Engineer: What surface of Flavobacterium thioredoxin 1 does this 79-residue minibinder cover?

The target sequence: MIMDNALQKIINNEIPTLVEFINSNCEPCAMIEPTLQQVKNLIGKRLSIFVVNIDDVPIVADEFSISSAPMLALFQSGDMVWKTPNVLSKQEIIEKVLNSI

The starting binder: MSKEEKFLEEIEKLLLDFINKKDGIFRFEVGKASENAEEDDGVEALEAVEEENELTIYAYDKDGELLFYIRLTAEEVLQ

Predicted structure:
């Protein structure tokens, strides 16, 4: 509950927020981290990036139908703009984020 | 304002202050002290410990026993 409330405040931010939802048994999640670093490096302060374990935020996961990991989701002003279970490349993430903001 | 709301607002302020002064990829971790430490309305004190790229917020009961912690880590990117 406390973590769900904290995350809800974080995604309710003027800066768009990209959240990678993980869990403890997500092998592909470890491969995503370097890609997210490259995305952050290119987009800079125009995008916030968070990594959150879905088991730590069950209320948020239910609210936005985050049913599996990995799940990459973009939020803006508290609204989910999109989500995808697909492991995207750096360029795919950059294009998808920039077309949304 | 309820006691729970007061602690939640303080936690949120601490997290947002850290996020606003750091840049990078943020990772959340939650740790509970034990199955028996899950008395959820027993928070009496918070302790924030900040390092260069990590903020940990510890929650304690009236006896000073740890109930849970929240850890926020920022991975450095270009400055």
């Amino acid at each position: 509950m406390i973590m769900d409330n904290a995350l809800q405040k974080i995604i309710n931010n003027e800066i768009p927020t990209l959240v990678e939802f993980i869990n403890s048994n997500c092998e592909p999640c470890a491969m995503i981290e370097p890609t997210l670093q490259q995305v952050k490096n290119l987009i800079g302060k125009r995008l916030s990036i968070f990594v959150v374990n879905i088991d730590d935020v069950p209320i948020v996961a239910d609210e936005f139908s985050i049913s599996s990991a990995p799940m990459l989701a973009l939020f803006q002003s508290g609204d989910m703009v999109w989500k995808t279970p697909n492991v995207l490349s750096k360029q795919e993430i950059i294009e998808k984020v920039l077309n949304s903001i | 304002m309820s006691k729970e709301e007061k602690f939640l607002e303080e936690i949120e302020k601490l997290l947002l202050d850290f996020i606003n002064k750091k840049d990078g990829i943020f990772r959340f971790e939650v740790g509970k002290a034990s199955e028996n430490a899950e008395e959820d309305d027993g928070v009496e004190a918070l302790e924030a410990v900040e390092e260069e790229n990590e903020l940990t917020i510890y929650a304690y009961d009236k006896d000073g026993e740890l109930l849970f912690y929240i850890r926020l880590t920022a991975e450095e990117v270009l400055q």

Analyst: It covers an exposed strand edge and the helices flanking it. The binder's first strand pairs with the backbone of target Ile49 and Val51, while its side chains meet a hydrophobic patch around target Met3, Ile10 and Phe50. Binder Asp23 and Arg27 form salt bridges with target Lys40 and Glu33, respectively. All structures and binding effects here are computed, not measured.

Engineer: On the binder's first strand, Ile25 contacts target Leu36, Gln37 and Ile49, and Val30 contacts target Met3 and Asp56. Binder Leu78 grazes target Asn41. Evaluate the effect of I25E, V30L and L78F on affinity.

Analyst: Predicted affinity decreases. Binder Glu25 loses target Leu36 and Gln37 and sits near target Glu20, while the other two positions keep their contacts. A carboxylate in a hydrophobic site, beside a like charge, is the likeliest cause.

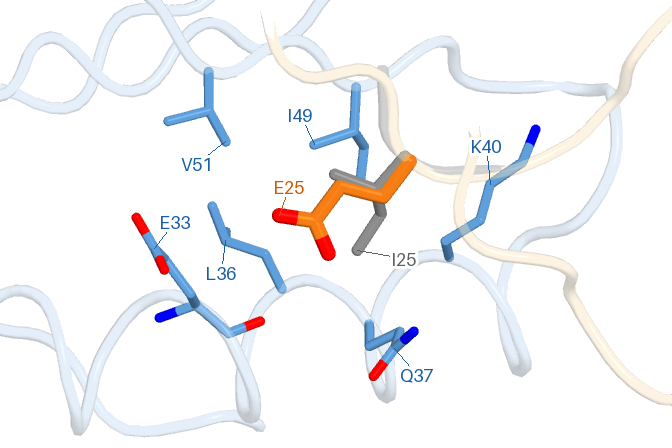
I25E near target Leu36, Gln37 and Ile49, with the old side chain gray, the new one orange and target residues blue. The close-ups each come from a single predicted structure, whose polar contacts are dashed; a bond that most other predictions lack is treated as absent in the text.

Engineer: Binder Phe28, on that strand, lies against target Met3, Ile10 and Phe50, while binder Ile11 and Gly24 make only glancing contact. With I11L, G24R and F28G, would the complex be more or less stable?

Analyst: Less stable, by prediction. Binder Leu11 reaches target Ile2, but binder Gly28 retains only backbone pairing with target Val51. Removing the ring probably leaves the hydrophobic patch poorly covered.

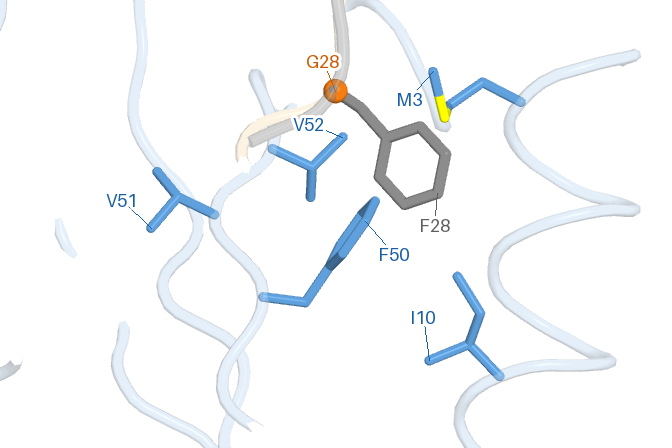
F28G with target Met3, Ile10 and Phe50.

Engineer: Which direction does affinity move with F28Y alone, at that same patch?

Analyst: Upward in the prediction, so this becomes the baseline, the design later mutations build on. Binder Tyr28 keeps the strand pairing, hydrogen-bonds to the backbone of target Met3 and Leu7, and nestles against target Leu7, Ile10, Val52 and Val57. Binder Leu15 and Leu16 also gain target Ile10. The edge over phenylalanine plausibly comes from combining a polar anchor with rearranged packing.

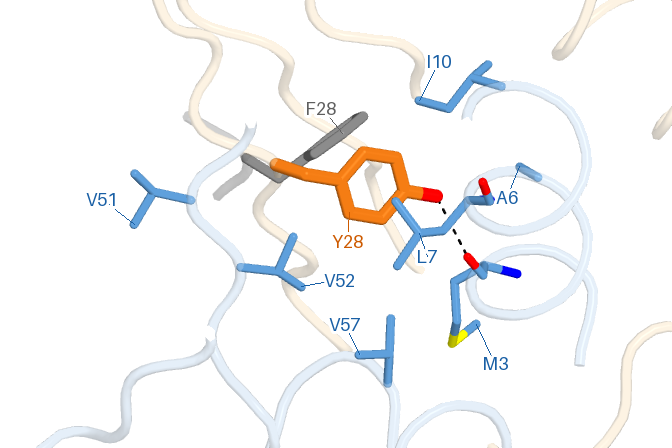
F28Y with target Met3, Leu7, Ile10 and Val52.

Engineer: Is the binder improved by L15A and Y28E, replacing that tyrosine and the first-helix leucine on target Ile10?

Analyst: It appears not; predicted binding hardly changes. Binder Ala15 only brushes target Ala6. Binder Glu28 hydrogen-bonds to the backbone of target Asn53, though near negative target Asp56, and binder Glu12 gains a salt bridge with target Lys9. New polar contacts may offset lost packing, so the ring is not indispensable.

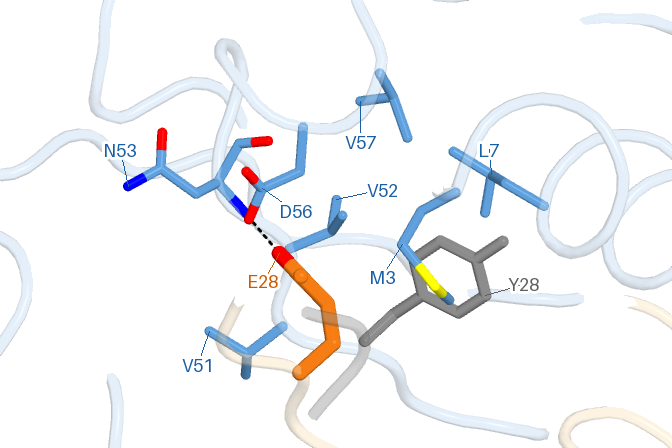
Y28E with target Val52, Asn53 and Asp56.

Engineer: The binder's terminal Gln79 has no lasting target contact. How does Q79N stack up against the baseline?

Analyst: Roughly level in modelled binding. The asparagine merely skims target Asn41, probably too little to matter.

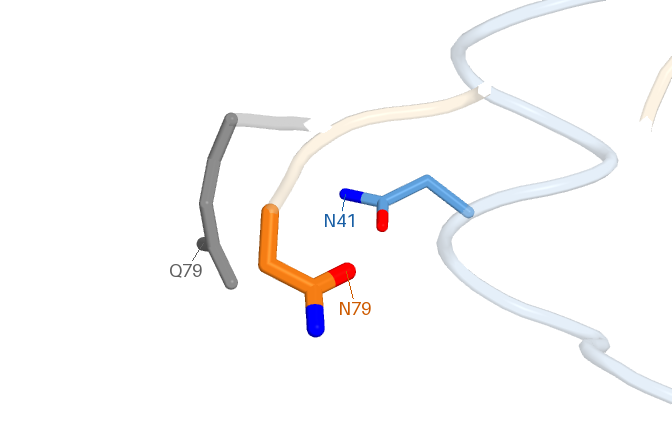
Q79N with target Asn41.

Engineer: Binder Leu15 rests on target Ile10, and binder Ile25 on target Leu36, Gln37 and Ile49. True or false: L15W with I25F would outperform the baseline.

Analyst: False, it is predicted to underperform. The tryptophan hydrogen-bonds to the backbone of target Ala6, but the phenylalanine loses target Leu36, and binder Leu8 and Leu16 lose packing. The larger rings may disturb the fit, though neither is tested separately.

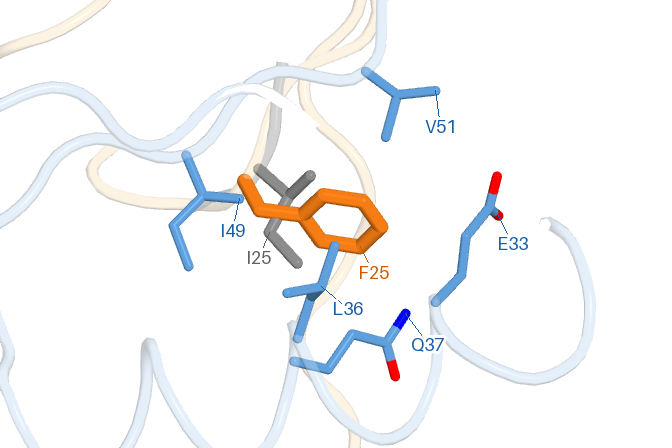
I25F with target Glu33, Leu36, Gln37 and Ile49.

Engineer: Leu78, in the binder's tail, has no steady partner. Evaluate the effect of L78V.

Analyst: No discernible effect on computed affinity. Its backbone gains a hydrogen bond to target Asn41, which presumably adds little at the exposed rim.

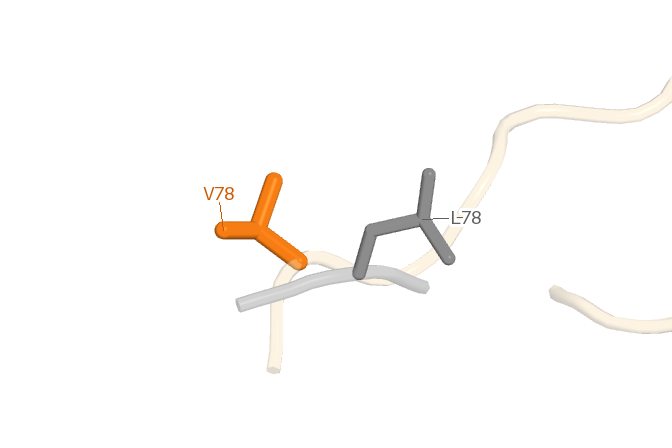
L78V, with no target residue near enough to draw.

Engineer: Binder loop residue Glu38 has no regular contact, while binder Val77 leans on target Lys40 and Asn41. Would E38D with V77P make the complex more or less stable?

Analyst: About equally stable, as modelled. The proline only grazes target Asn41, suggesting that this tail packing is dispensable. The baseline still carries just F28Y.

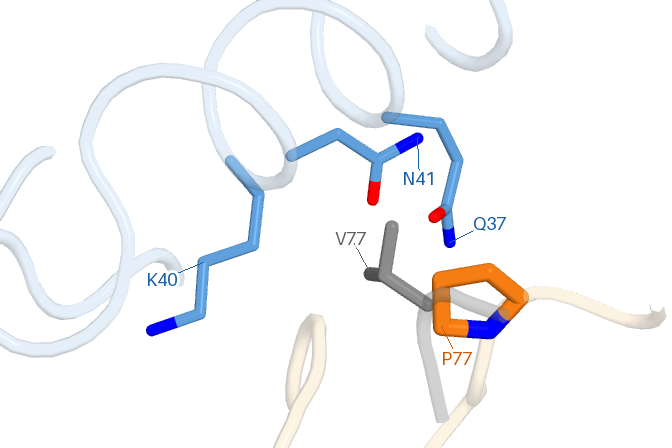
V77P with target Gln37, Lys40 and Asn41.

Engineer: Binder Val30 touches target Met3 and Asp56, its backbone hydrogen-bonding to the latter. Binder Glu76, in the tail, has no stable contact. Which way does affinity move with V30P and E76P?

Analyst: Upward, by prediction, and both join the baseline. Binder Pro30 keeps the packing without that hydrogen bond, and Pro76 stays off the interface. Binder Leu8 gains target Lys9, and binder Glu39 bonds to the backbone of target Met1. Proline restricts backbone motion and may favor the bound shape, but neither mutation can take sole credit.

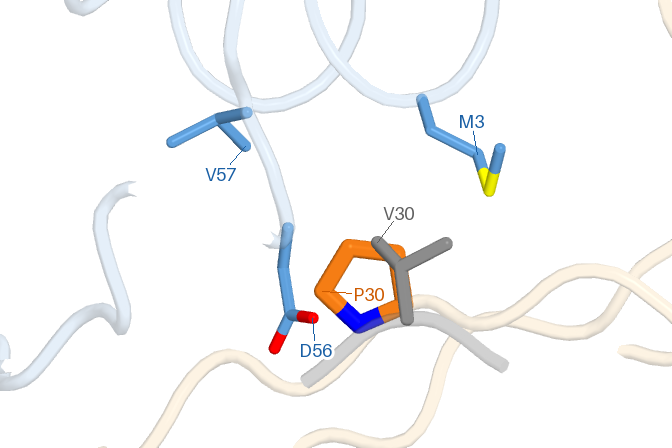
V30P with target Met3, Asp56 and Val57.

Engineer: Binder loop residue Glu39 now bonds to the backbone of target Met1 and Ile2 and touches target Met3, close to negative target Asp4. Is the binder improved by E39H?

Analyst: It appears not; expected binding stays about the same. The histidine holds no lasting contact. Perhaps relief from charge repulsion balances the lost bonds.

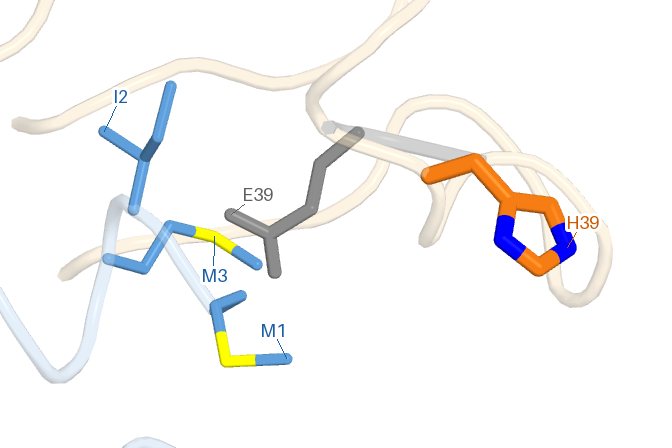
E39H with target Met1, Ile2 and Met3.

Engineer: Glu12, on the binder's first helix, touches target Lys9. Binder loop residue Asp23 pairs with target Lys40 and touches target Lys45. How does E12R with D23P stack up?

Analyst: Far behind the baseline in predicted binding. No reliable bound arrangement emerges, so there are no new contacts to interpret. Chemically, arginine puts positive charge beside a lysine, while proline removes a salt bridge and may distort the loop. Either could be responsible.

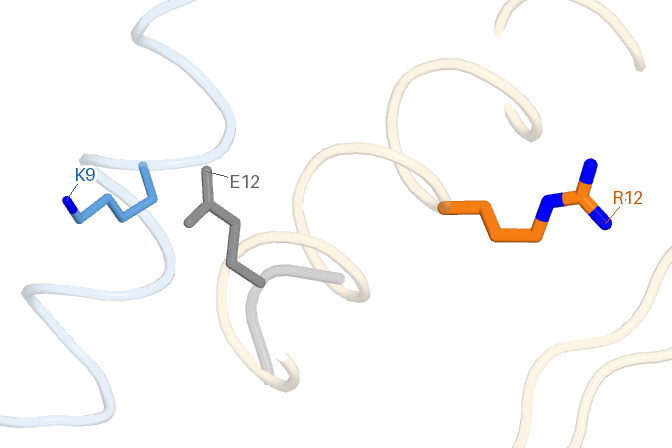
E12R beside target Lys9, with the variant laid onto the earlier design's pose.

Engineer: Binder Tyr28 anchors to the backbone of target Met3 and Leu7, binder Pro30 covers target Met3 and Asp56, and Glu44, on the binder's second strand, has no steady partner. True or false: Y28F, P30I and E44K would outperform the baseline.

Analyst: False, the variant is expected to underperform. The phenylalanine returns to target Met3, Ile10 and Phe50, the isoleucine keeps proline's partners, and binder Leu8 and Leu15 lose packing. This fits tyrosine's earlier advantage, although the other mutations may contribute.

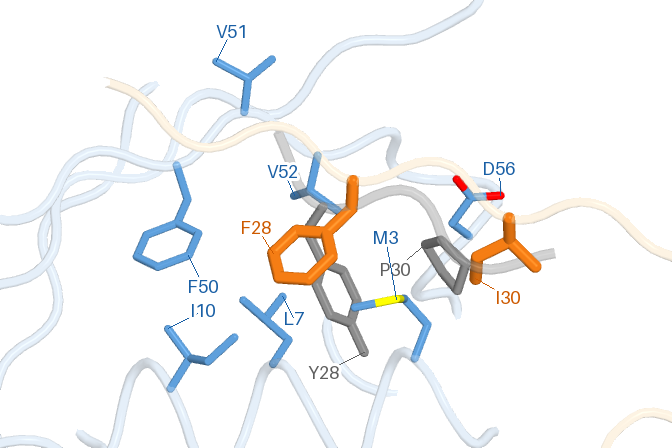
Y28F and P30I with target Met3, Ile10, Phe50 and Asp56.

Engineer: Take those same tyrosine and proline sites, plus binder Glu12 on target Lys9. Evaluate the effect of E12V, Y28L and P30V.

Analyst: No discernible effect on predicted affinity. Binder Leu28 keeps the strand pairing but packs only against target Met3, and both valines retain their predecessors' partners. Binder Leu8, Ile11 and Ile70 gain target Ile2. That packing, or the valine at binder position 12, may compensate for the lost anchor.

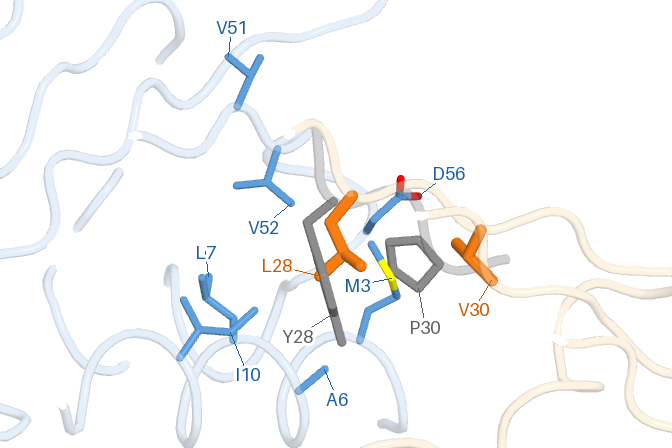
Y28L and P30V with target Met3, Leu7, Val51 and Asp56.

Engineer: Binder Ile25 contacts target Leu36, Gln37, Lys40 and Ile49, while binder Phe26 pairs with the target strand and covers target Phe50. Would I25V with F26L make the complex more or less stable?

Analyst: Less stable, as computed. The leucine keeps phenylalanine's partners, but the valine loses target Lys40. Binder Arg27 also slips off target Val51, and binder Val77 off target Lys40. The smaller side chains probably fill this region less well.

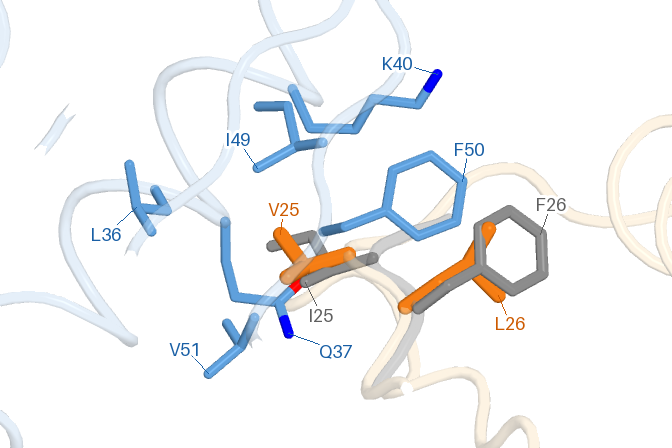
I25V and F26L with target Leu36, Lys40, Ile49 and Phe50.

Engineer: Binder Leu15 touches target Ile10, binder Gly24 skims target Lys40 and Ile49, and Ile70, on the binder's fourth strand, meets target Met3. Which direction does affinity move with L15V, G24S and I70R?

Analyst: Sharply downward, by prediction. All three keep their partners, yet binder Tyr28 loses target Ile10, binder Pro30 loses target Met3, and the first helix shifts its contacts toward target Ile2. A charged arginine in the hydrophobic patch is a plausible cause, though this trial does not isolate it.

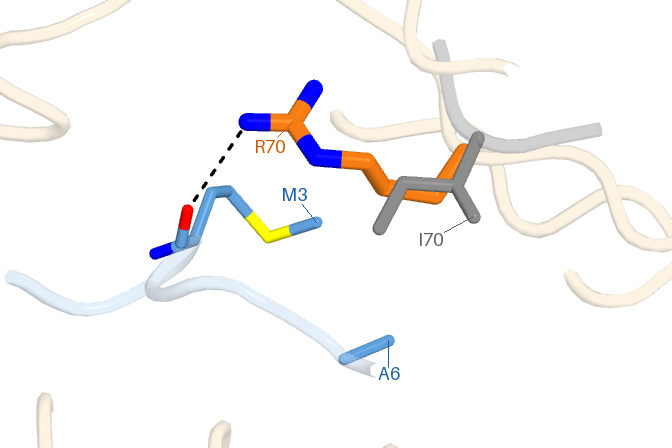
I70R with target Met3 and Ala6.

Engineer: Leu8, on the binder's first helix, lies across target Asn5, Ala6 and Lys9. Is the binder improved by L8S together with G24F, at that lightly touching loop glycine?

Analyst: It appears not; predicted binding worsens. The serine only brushes target Ile2, the phenylalanine adds no real packing, and binder Leu15 loses target Ile10. A small polar residue probably holds the helices together less well.

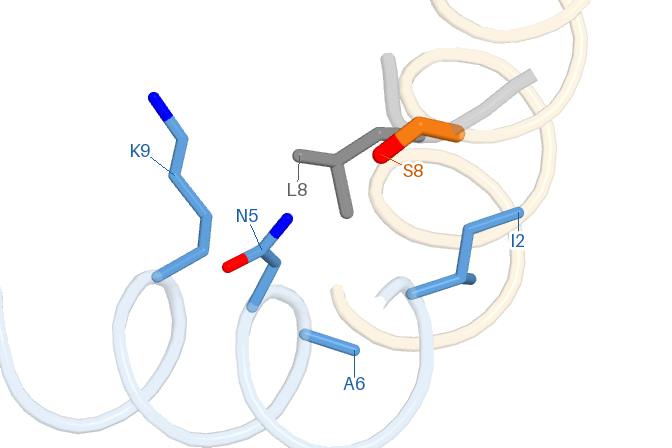
L8S with target Ile2, Asn5, Ala6 and Lys9.

Engineer: Binder Glu39 still engages target Met1, Ile2 and Met3. How does E39Y stack up against the baseline?

Analyst: Roughly level in computed binding. Like histidine, tyrosine makes no persistent contact, suggesting that the glutamate's interactions bring little net benefit.

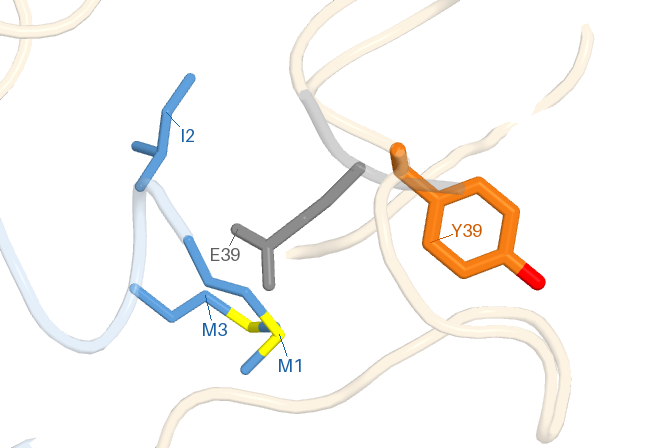
E39Y with target Met1, Ile2 and Met3.

Engineer: Binder Glu12 touches target Lys9, binder strand residue Gly31 grazes target Met3, and binder Leu78 grazes target Asn41. True or false: E12V, G31A and L78V would outperform the baseline.

Analyst: True, the variant is predicted to outperform it, and all three are kept. Binder Val12 now covers target Ala6 as well as Lys9, the other two sites remain marginal, and binder Leu72 loses target Phe50. Better helix packing is a reasonable inference, although alanine could also steady the strand. L78V alone makes no evident difference in its earlier trial.

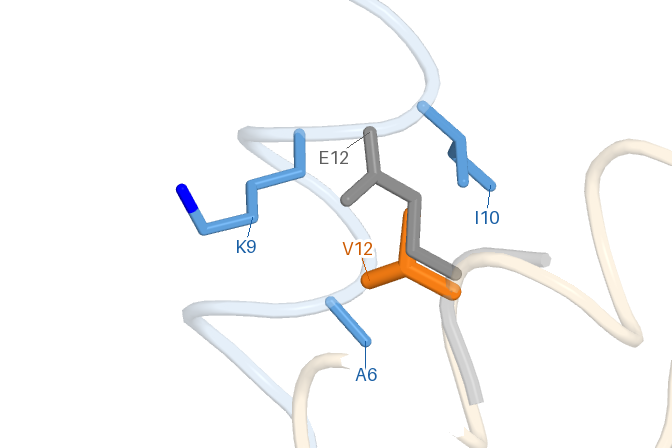
E12V with target Ala6, Lys9 and Ile10.

Engineer: Which design is best overall?

Analyst: This one, carrying E12V, F28Y, V30P, G31A, E76P and L78V. Its predicted binding is far better than the starting design's, and its interface is modelled with confidence.

The final sequence: MSKEEKFLEEIVKLLLDFINKKDGIFRYEPAKASENAEEDDGVEALEAVEEENELTIYAYDKDGELLFYIRLTAEPVVQ

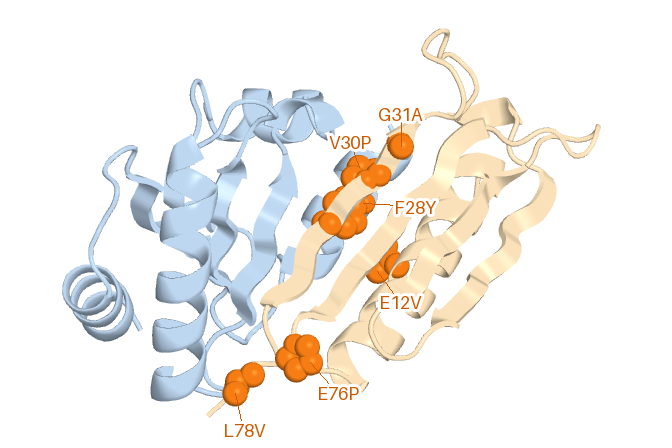
The whole final complex, with the target pale blue, the binder pale orange and side chains that differ from the start as orange spheres.

Engineer: What does this target want from a binder?

Analyst: The predictions favor a strand paired with target Ile49 and Val51, carrying isoleucine at binder position 25, phenylalanine at 26 and tyrosine at 28. Tyrosine over phenylalanine is the only gain traced to a single mutation, though glutamate or leucine there can tie when accompanied by other changes.

Around that strand, they favor aliphatic side chains at binder positions 8, 12 and 15 against the target's first helix, and nonpolar ones at 30 and 70 over target Met3. Binder Asp23 and Arg27 supply complementary charges for target Lys40 and Glu33. Binder positions 38, 39 and 77 to 79 appear tolerant.

The warnings come from combined mutations, so they are less certain. The predictions disfavor charged, bulkier or smaller residues at binder position 25, glycine at 28, serine at 8, arginine at 70, and arginine at 12 together with proline at 23.